A minibinder against ribosomal protein uS9

A tyrosine at the end of a helix, with an aspartate beside it in the following loop, marks one side of a site on the small ribosomal subunit protein uS9 of Methanosarcina acetivorans. Another helix contributes leucine and methionine side chains set among charged ones.

Target sequence: MVKVVNSSGKHKTATARATVMKGTGKVRINKIPLELYTPELAMMKISEPLLIAGNDVVSGLDINVDVRGGGIIGQANAVRTAVARGIVEWTNDTAIRDNFAAYDRNLLVSDSRQKESKNFGGPGARAKYQKSYR

Starting 68-residue minibinder: SREARIRYLEDLIAELKKDLRGIARRYEENKANPERATPEMLRLYIKIYNMYYAKLQRLQAKLAAARQ

Here is the predicted structure of the unmutated complex.
Amino acid sequence: MVKVVNSSGKHKTATARATVMKGTGKVRINKIPLELYTPELAMMKISEPLLIAGNDVVSGLDINVDVRGGGIIGQANAVRTAVARGIVEWTNDTAIRDNFAAYDRNLLVSDSRQKESKNFGGPGARAKYQKSYR
Amino acid sequence: SREARIRYLEDLIAELKKDLRGIARRYEENKANPERATPEMLRLYIKIYNMYYAKLQRLQAKLAAARQ
């Protein structure tokens, strides 16, 4: 019997679906090996759950992610959550879940908010702050 | 265009700075909480922070070059 875990993650309009199987540590995002995934910031964000879970866990898994929607950084955040959730379900290990939650709660909780931070609180937030004298 | 590249780099730098602030804040929270502050976990925070900080420096150099 072959164990397969399916997990998901969302960030704004980006949606990711991860498939976790026994393997040799291969991670692919839309068929692109993680080590070749661009921009590097996206690759770094996706790598966080792998670093936290540790090589002993990750070296025995193959993880394939299908991600769509949103921008490239939003996609990275969605993938990051799908991967973290997949590893937790695969291992059924509360220590790993607790480490993910301690590192960043957003690893385990999807963020479906749209355009909120890009429309408010960007570089122009200083103009609002500057008017506080009234 | 040059303006588009500068804006792209500025957006990446802003995202990365947000990431660094979050990592630093969570590190301090874990360090202050002995039952959650395993030596390995604290080392992972530092490793990840240093990776992001090194990337920030590289992007800032690229932004400076693009503005020339």

The binder presents two helices joined by a loop, and each variant is built on the best design so far and compared with it. All structures and effects described here are computed predictions, untested by experiment.

Binding strength for the variant with Asp19→Trp in the first helix and Tyr52→Lys in the second is predicted to be far lower. Tryptophan gives up a salt bridge to target Lys45 and spreads over target Leu41, Met44, Lys45 and Glu48. Lysine loses the tyrosine's contact with that leucine and its hydrogen bond to that glutamate. Either change could be responsible.

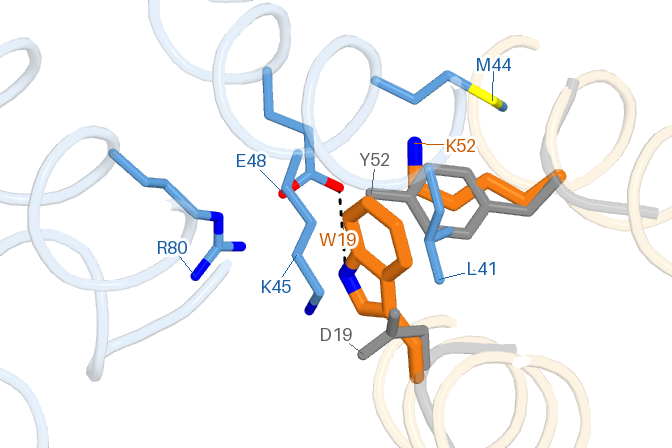
Tyr52→Lys and Asp19→Trp beside target Leu41, Met44, Lys45 and Glu48, with old side chains gray, new ones orange and target residues blue. Only one of the repeated predictions is pictured each time, with dashes for its possible hydrogen bonds; only those that persist from model to model count as bonds in the text.

In the model, Tyr8→His appears neutral. This first-helix tyrosine only grazes target Pro39, so little seems lost when histidine finds no lasting partner.

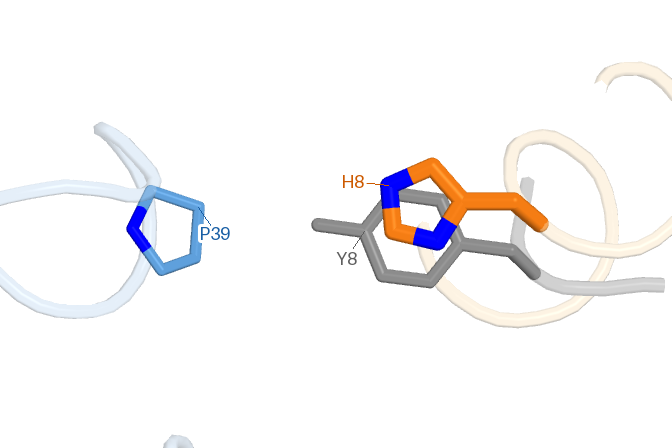
Tyr8→His near target Pro39.

With Arg26→Phe and Arg36→Trp, the binder is expected to underperform by a wide margin. Arg26, in the first helix, forms a salt bridge with target Asp104 and a hydrogen bond to the backbone of target Tyr103. Phenylalanine touches both residues but makes neither bond. In the loop, Trp36 loses faint contacts with target Ala101 and Ala102.

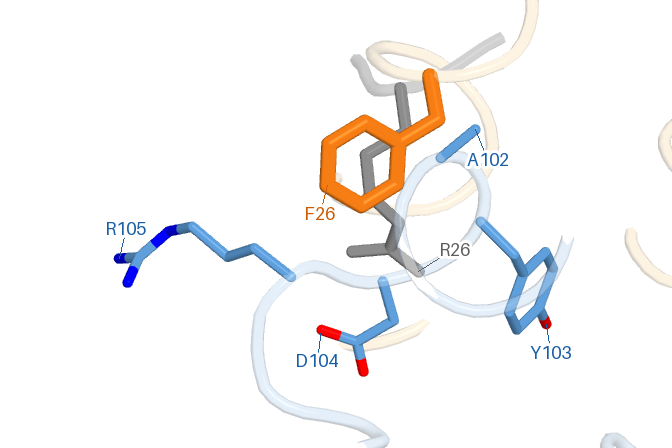
Arg26→Phe beside target Tyr103 and Asp104.

The modelled interface for Arg26→Glu is likely worse. Glu26 and binder Glu29 both pair with target Arg105, but these new salt bridges apparently do not repay the lost bonds to target Tyr103 and Asp104.

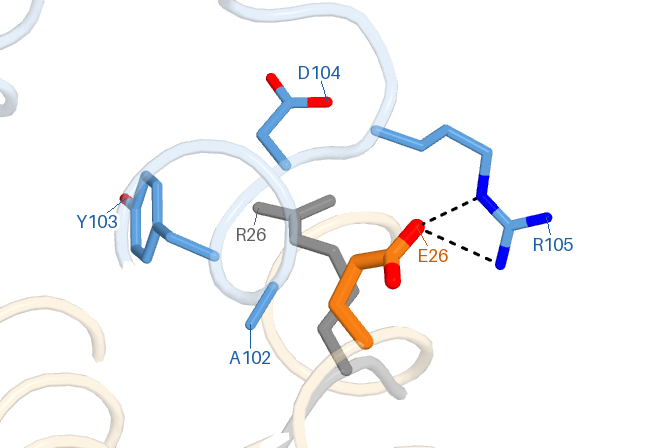
Arg26→Glu with target Tyr103, Asp104 and Arg105.

Predicted binding for the variant with Asp11→Met and Arg36→Tyr is higher, and both substitutions are carried forward. Met11, in the first helix, brushes target Ile72, where aspartate had no stable contact. Tyr36 lightly meets target Ala102, Pro123 and Arg126. Such marginal contacts do not clearly explain the gain.

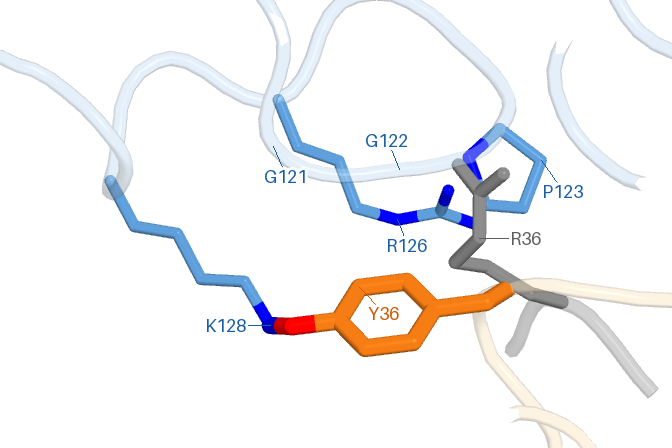
Arg36→Tyr near target Pro123 and Arg126, with the old binder superimposed on the new pose.

By calculation, Arg26→Phe alone appears to compromise binding. The ring lies against target Tyr103, Asp104 and Arg105, and binder Glu29 gains a salt bridge to the last. In this setting, the arginine's hydrogen bond and charge pairing seem to be worth more.

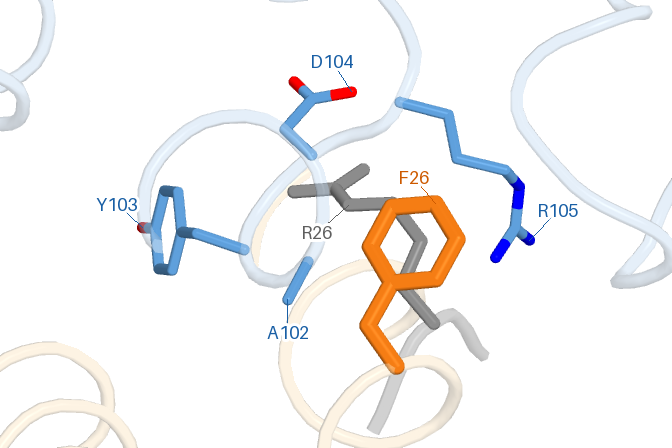
Arg26→Phe among target Tyr103, Asp104 and Arg105.

With Ala37→Ser and Arg58→Met, the binder is predicted to perform like the best design so far, which is retained. Neither residue at loop position 37 engages the target. In the second helix, Met58 gives up a salt bridge to target Glu40, and the binder shifts its pose, suggesting that this pairing is dispensable.

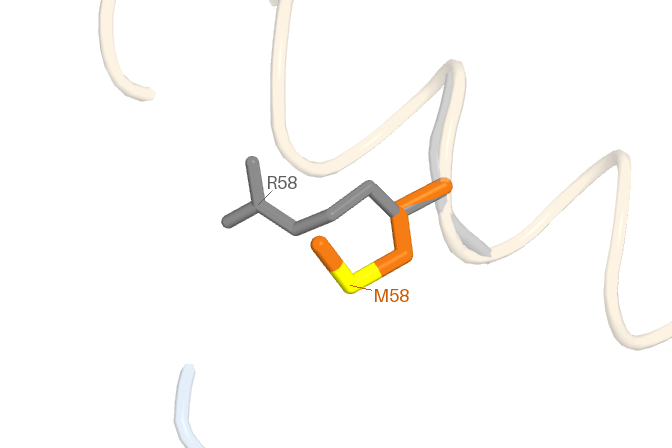
Arg58→Met, with the old binder overlaid on the new pose and no target residue near enough to show.

The computed interface for Met11→Arg with Arg26→His is likely far worse. Arg11 loses the light touch on target Ile72. His26 preserves the hydrogen bond to the target Tyr103 backbone but lacks the salt bridge to Asp104. That hydrogen bond seems insufficient by itself, though the two substitutions cannot be judged separately.

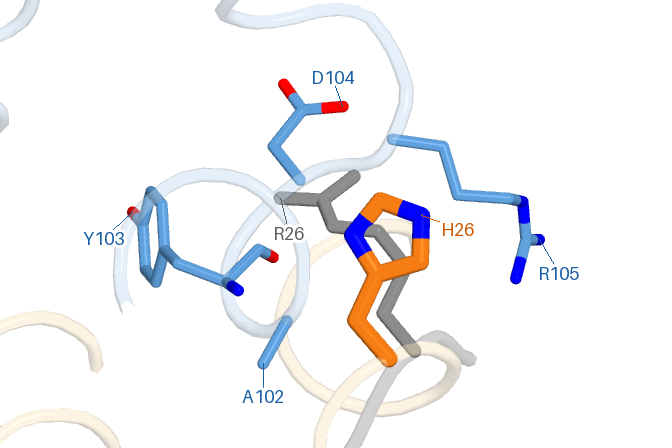
Arg26→His beside target Tyr103 and Asp104.

Modelled binding for the Leu16→Ala variant is stronger, making it the best design so far. Both side chains reach from the first helix to target Leu41. Alanine favors helices and may let the surfaces fit more easily, although the unchanged contact does not establish this.

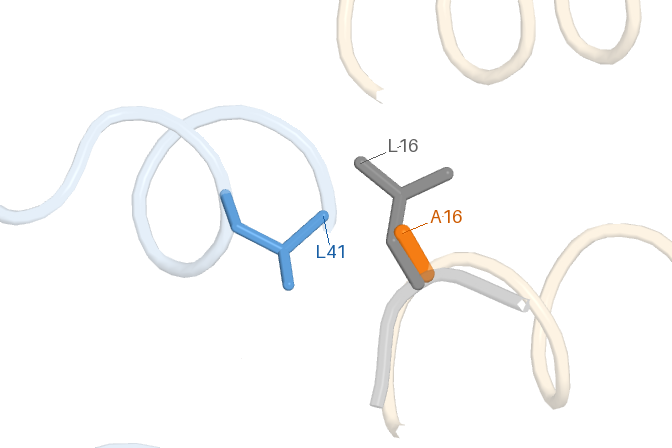
Leu16→Ala against target Leu41.

In the prediction, Glu15→Trp appears neutral, and it is not kept. This first-helix position trades a salt bridge with target Lys45 for wider nonpolar contact, adding target Ala42, Ile72 and Ala76 to Leu41 and Ile73. The gain and loss may cancel.

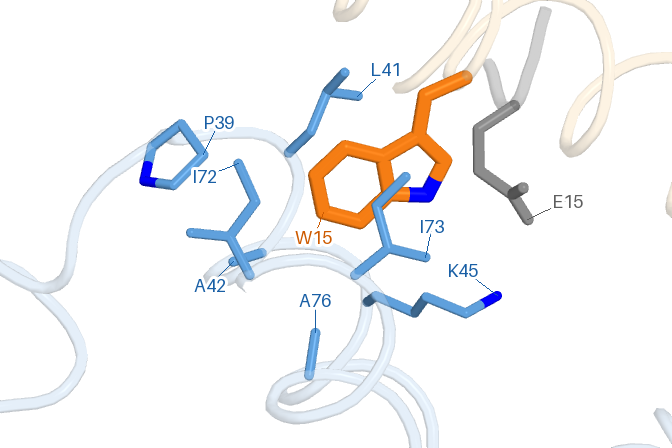
Glu15→Trp with target Leu41, Lys45, Ile72 and Ile73.

With Leu12→Val and Met41→Ser, the binder is expected to fall far behind. In the first helix, position 12 exchanges target Pro39 for target Leu41. In the second, binder Met41 spans target Ile52, Asn99 and Tyr103, none of which the short, polar serine holds. That lost packing is a plausible cause, but valine may contribute.

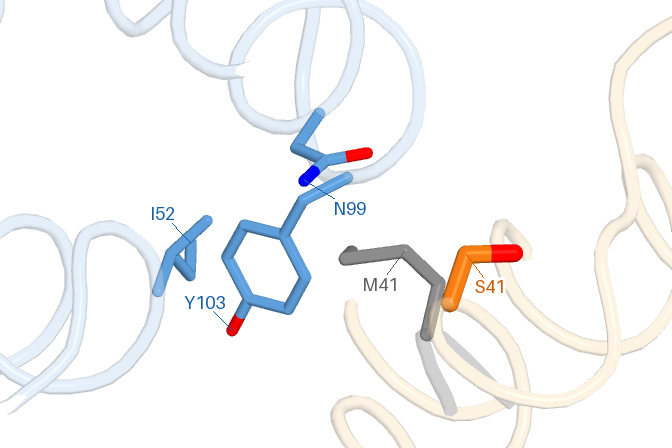
Met41→Ser opposite target Ile52, Asn99 and Tyr103.

The predicted interface for Tyr45→Glu with Lys55→Ile is likely better, and both second-helix substitutions are adopted. Glu45 stays against target Tyr103 but loses the hydrogen bonds to the backbone there and at Ala102. Ile55 gives up a salt bridge to target Glu40, still touches it and Met44, and adds target Leu41. Binder Leu12, Met51 and Tyr52 also gain contacts with target Ile73, Met44 and Lys45, respectively. Broader packing may outweigh the lost polar bonds, though neither substitution can be credited alone.

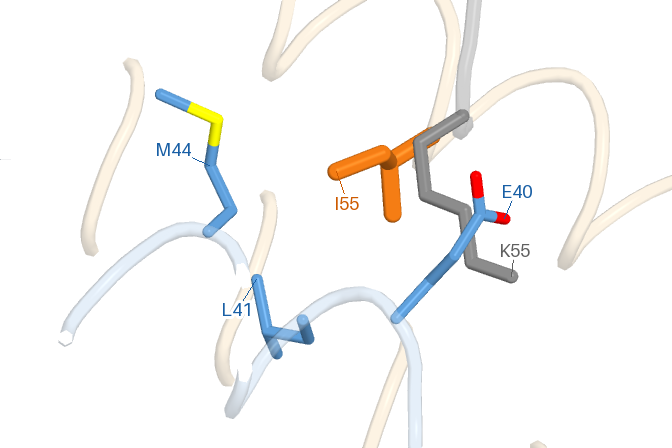
Lys55→Ile against target Glu40, Leu41 and Met44.

Computed binding for the Ile23→Leu variant seems level with the best design so far, which stands. Leucine, in the first helix, rests more fully on target Tyr103, and binder Ile48 gains target Met44 and Leu51. Perhaps offsetting this, binder Met41 loses target Tyr103 and binder Tyr52 loses target Lys45.

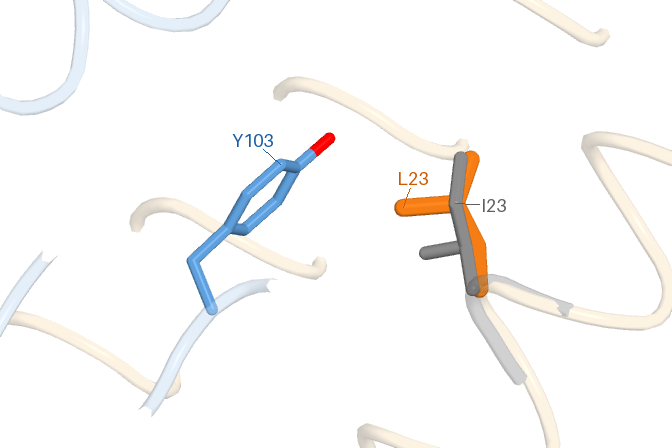
Ile23→Leu beside target Tyr103.

In the model, Tyr36→Lys with Met41→Val appears to make little difference, and neither is kept. The loop residue skims target Ala102 as before. Valine loses target Ile52 and Tyr103 but holds Asn99 and adds Ala102, so a smaller nonpolar residue may suffice here.

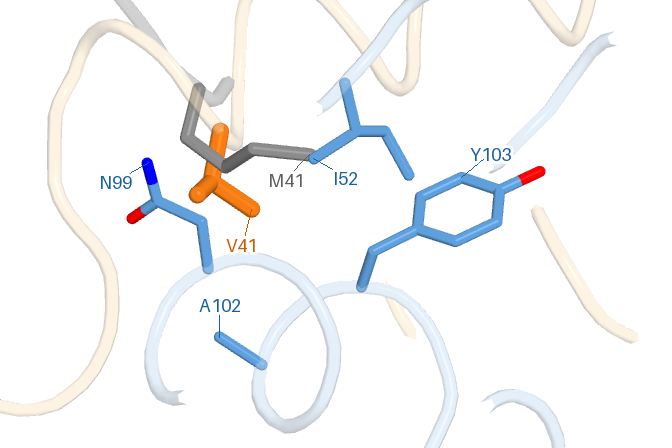
Met41→Val with target Ile52, Asn99, Ala102 and Tyr103.

With Glu35→Asp, the binder is expected to perform as before, and glutamate stays. This loop position keeps its charge and has no persistent target contact in either form.

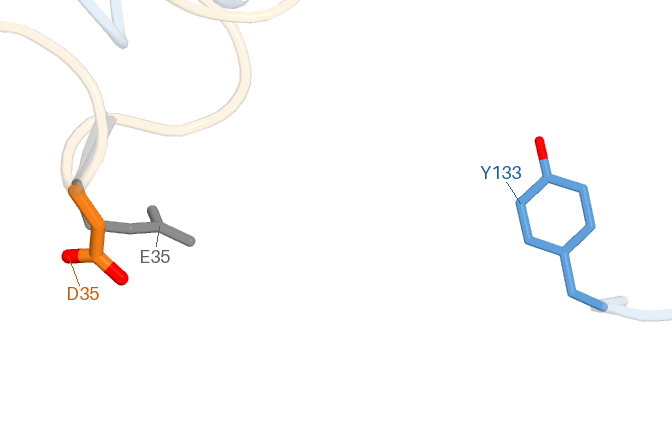
Glu35→Asp with target Tyr133.

The modelled interface for Arg26→Tyr with Tyr52→Lys is likely equal to that of the best design so far, which is unchanged. Tyr26 lies against target Asp104 and Arg105 without the arginine's polar bonds. Lys52 loses target Leu41 and sits near the like-charged Lys45, but forms a salt bridge with target Glu48. This bridge may compensate, although the contacts do not settle why losing Arg26 is tolerated here.

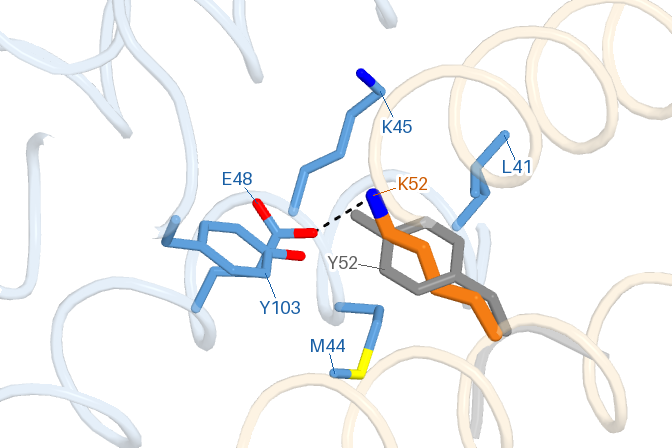
Tyr52→Lys among target Leu41, Met44, Lys45 and Glu48.

Predicted binding for the variant with Glu15→Asp and Asp19→Ala seems level, and the pair is not adopted. Ala19 loses the salt bridge to target Lys45, while Asp15 forms one and moves its contact from target Ile73 to Leu41. The lysine apparently accepts a partner from either helical turn.

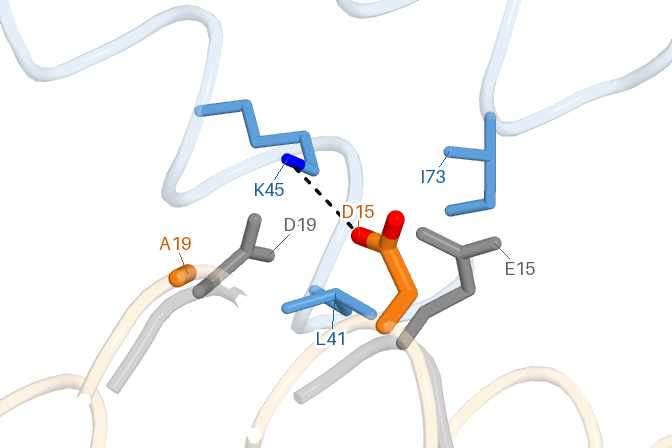
Glu15→Asp and Asp19→Ala near target Leu41, Lys45 and Ile73.

By calculation, Arg26→Ile with Ile48→Tyr appears to compromise binding severely. Ile26 touches target Asp104 but makes neither of the arginine's bonds. Tyr48, in the second helix, extends beyond target Tyr103 to Met44, Leu51 and Ile52. The pose moves, and binder Met41 and Met51 lose target Ile52 and Leu51, respectively, so the larger ring may be displacing its neighbors.

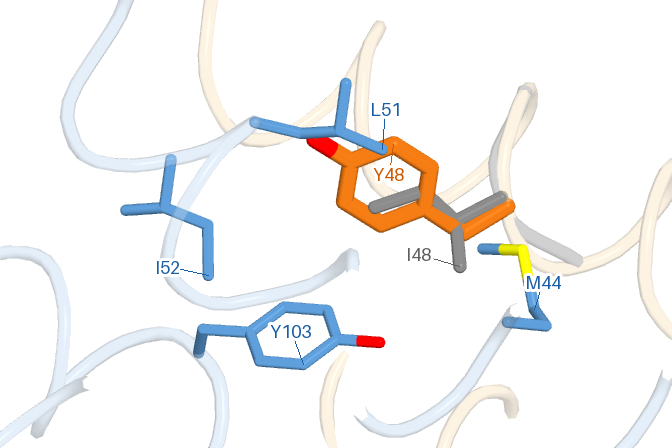
Ile48→Tyr among target Met44, Leu51, Ile52 and Tyr103, with the old binder superimposed on the new pose.

With Tyr8→Ile and Ile23→Tyr, the binder is predicted to underperform. Ile8 loses slight contacts with target Pro39 and Ile72, while Tyr23 settles against target Tyr103. Although binder Glu15 gains a salt bridge to target Lys45, binder Arg26 loses its own to target Asp104, and binder Met41 and Met51 part from target Tyr103 and Leu51. Crowding around the target tyrosine is one possible explanation.

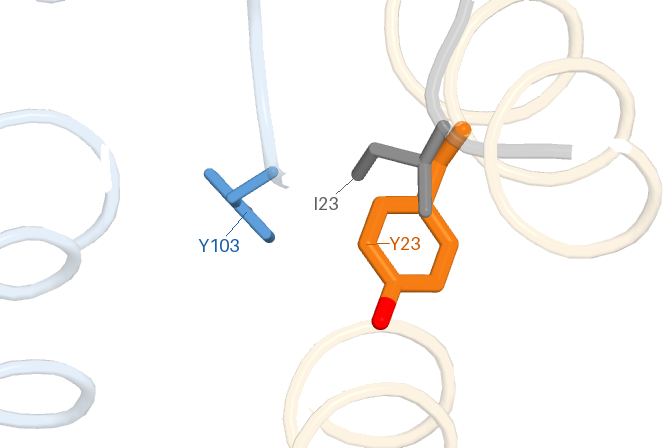
Ile23→Tyr beside target Tyr103.

The best design overall carries Asp11→Met, Leu16→Ala, Arg36→Tyr, Tyr45→Glu and Lys55→Ile. It is predicted to bind far better than the starting design, with a confidently modelled interface.

Final sequence: SREARIRYLEMLIAEAKKDLRGIARRYEENKANPEYATPEMLRLEIKIYNMYYAILQRLQAKLAAARQ

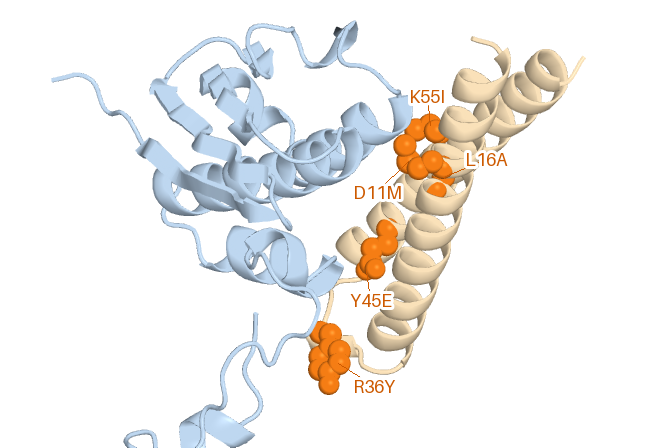
The final complex, with the target pale blue, the binder pale orange and side chains that differ from the start as orange spheres.

The predictions favor a binder that covers two neighboring patches. Around target Leu41 and Met44, they favor a small alanine at binder position 16, with packing from Met51, Tyr52 and Ile55, the last adopted together with Glu45. An acidic residue at binder position 19 or 15 can pair with target Lys45. Around target Tyr103 and Asp104, they favor arginine at binder position 26 and a nonpolar side chain, methionine or perhaps valine, at 41. Binder Met11 and Tyr36 are favored as a pair at the margins, while positions 35, 37 and 58 tolerate the changes tried.

The predictions mostly disfavor replacing binder Arg26, the one tolerated case being tyrosine accompanied by Lys52. On the less certain evidence of paired substitutions, they also disfavor serine at binder position 41 and large aromatic rings at 19, 23 and 48.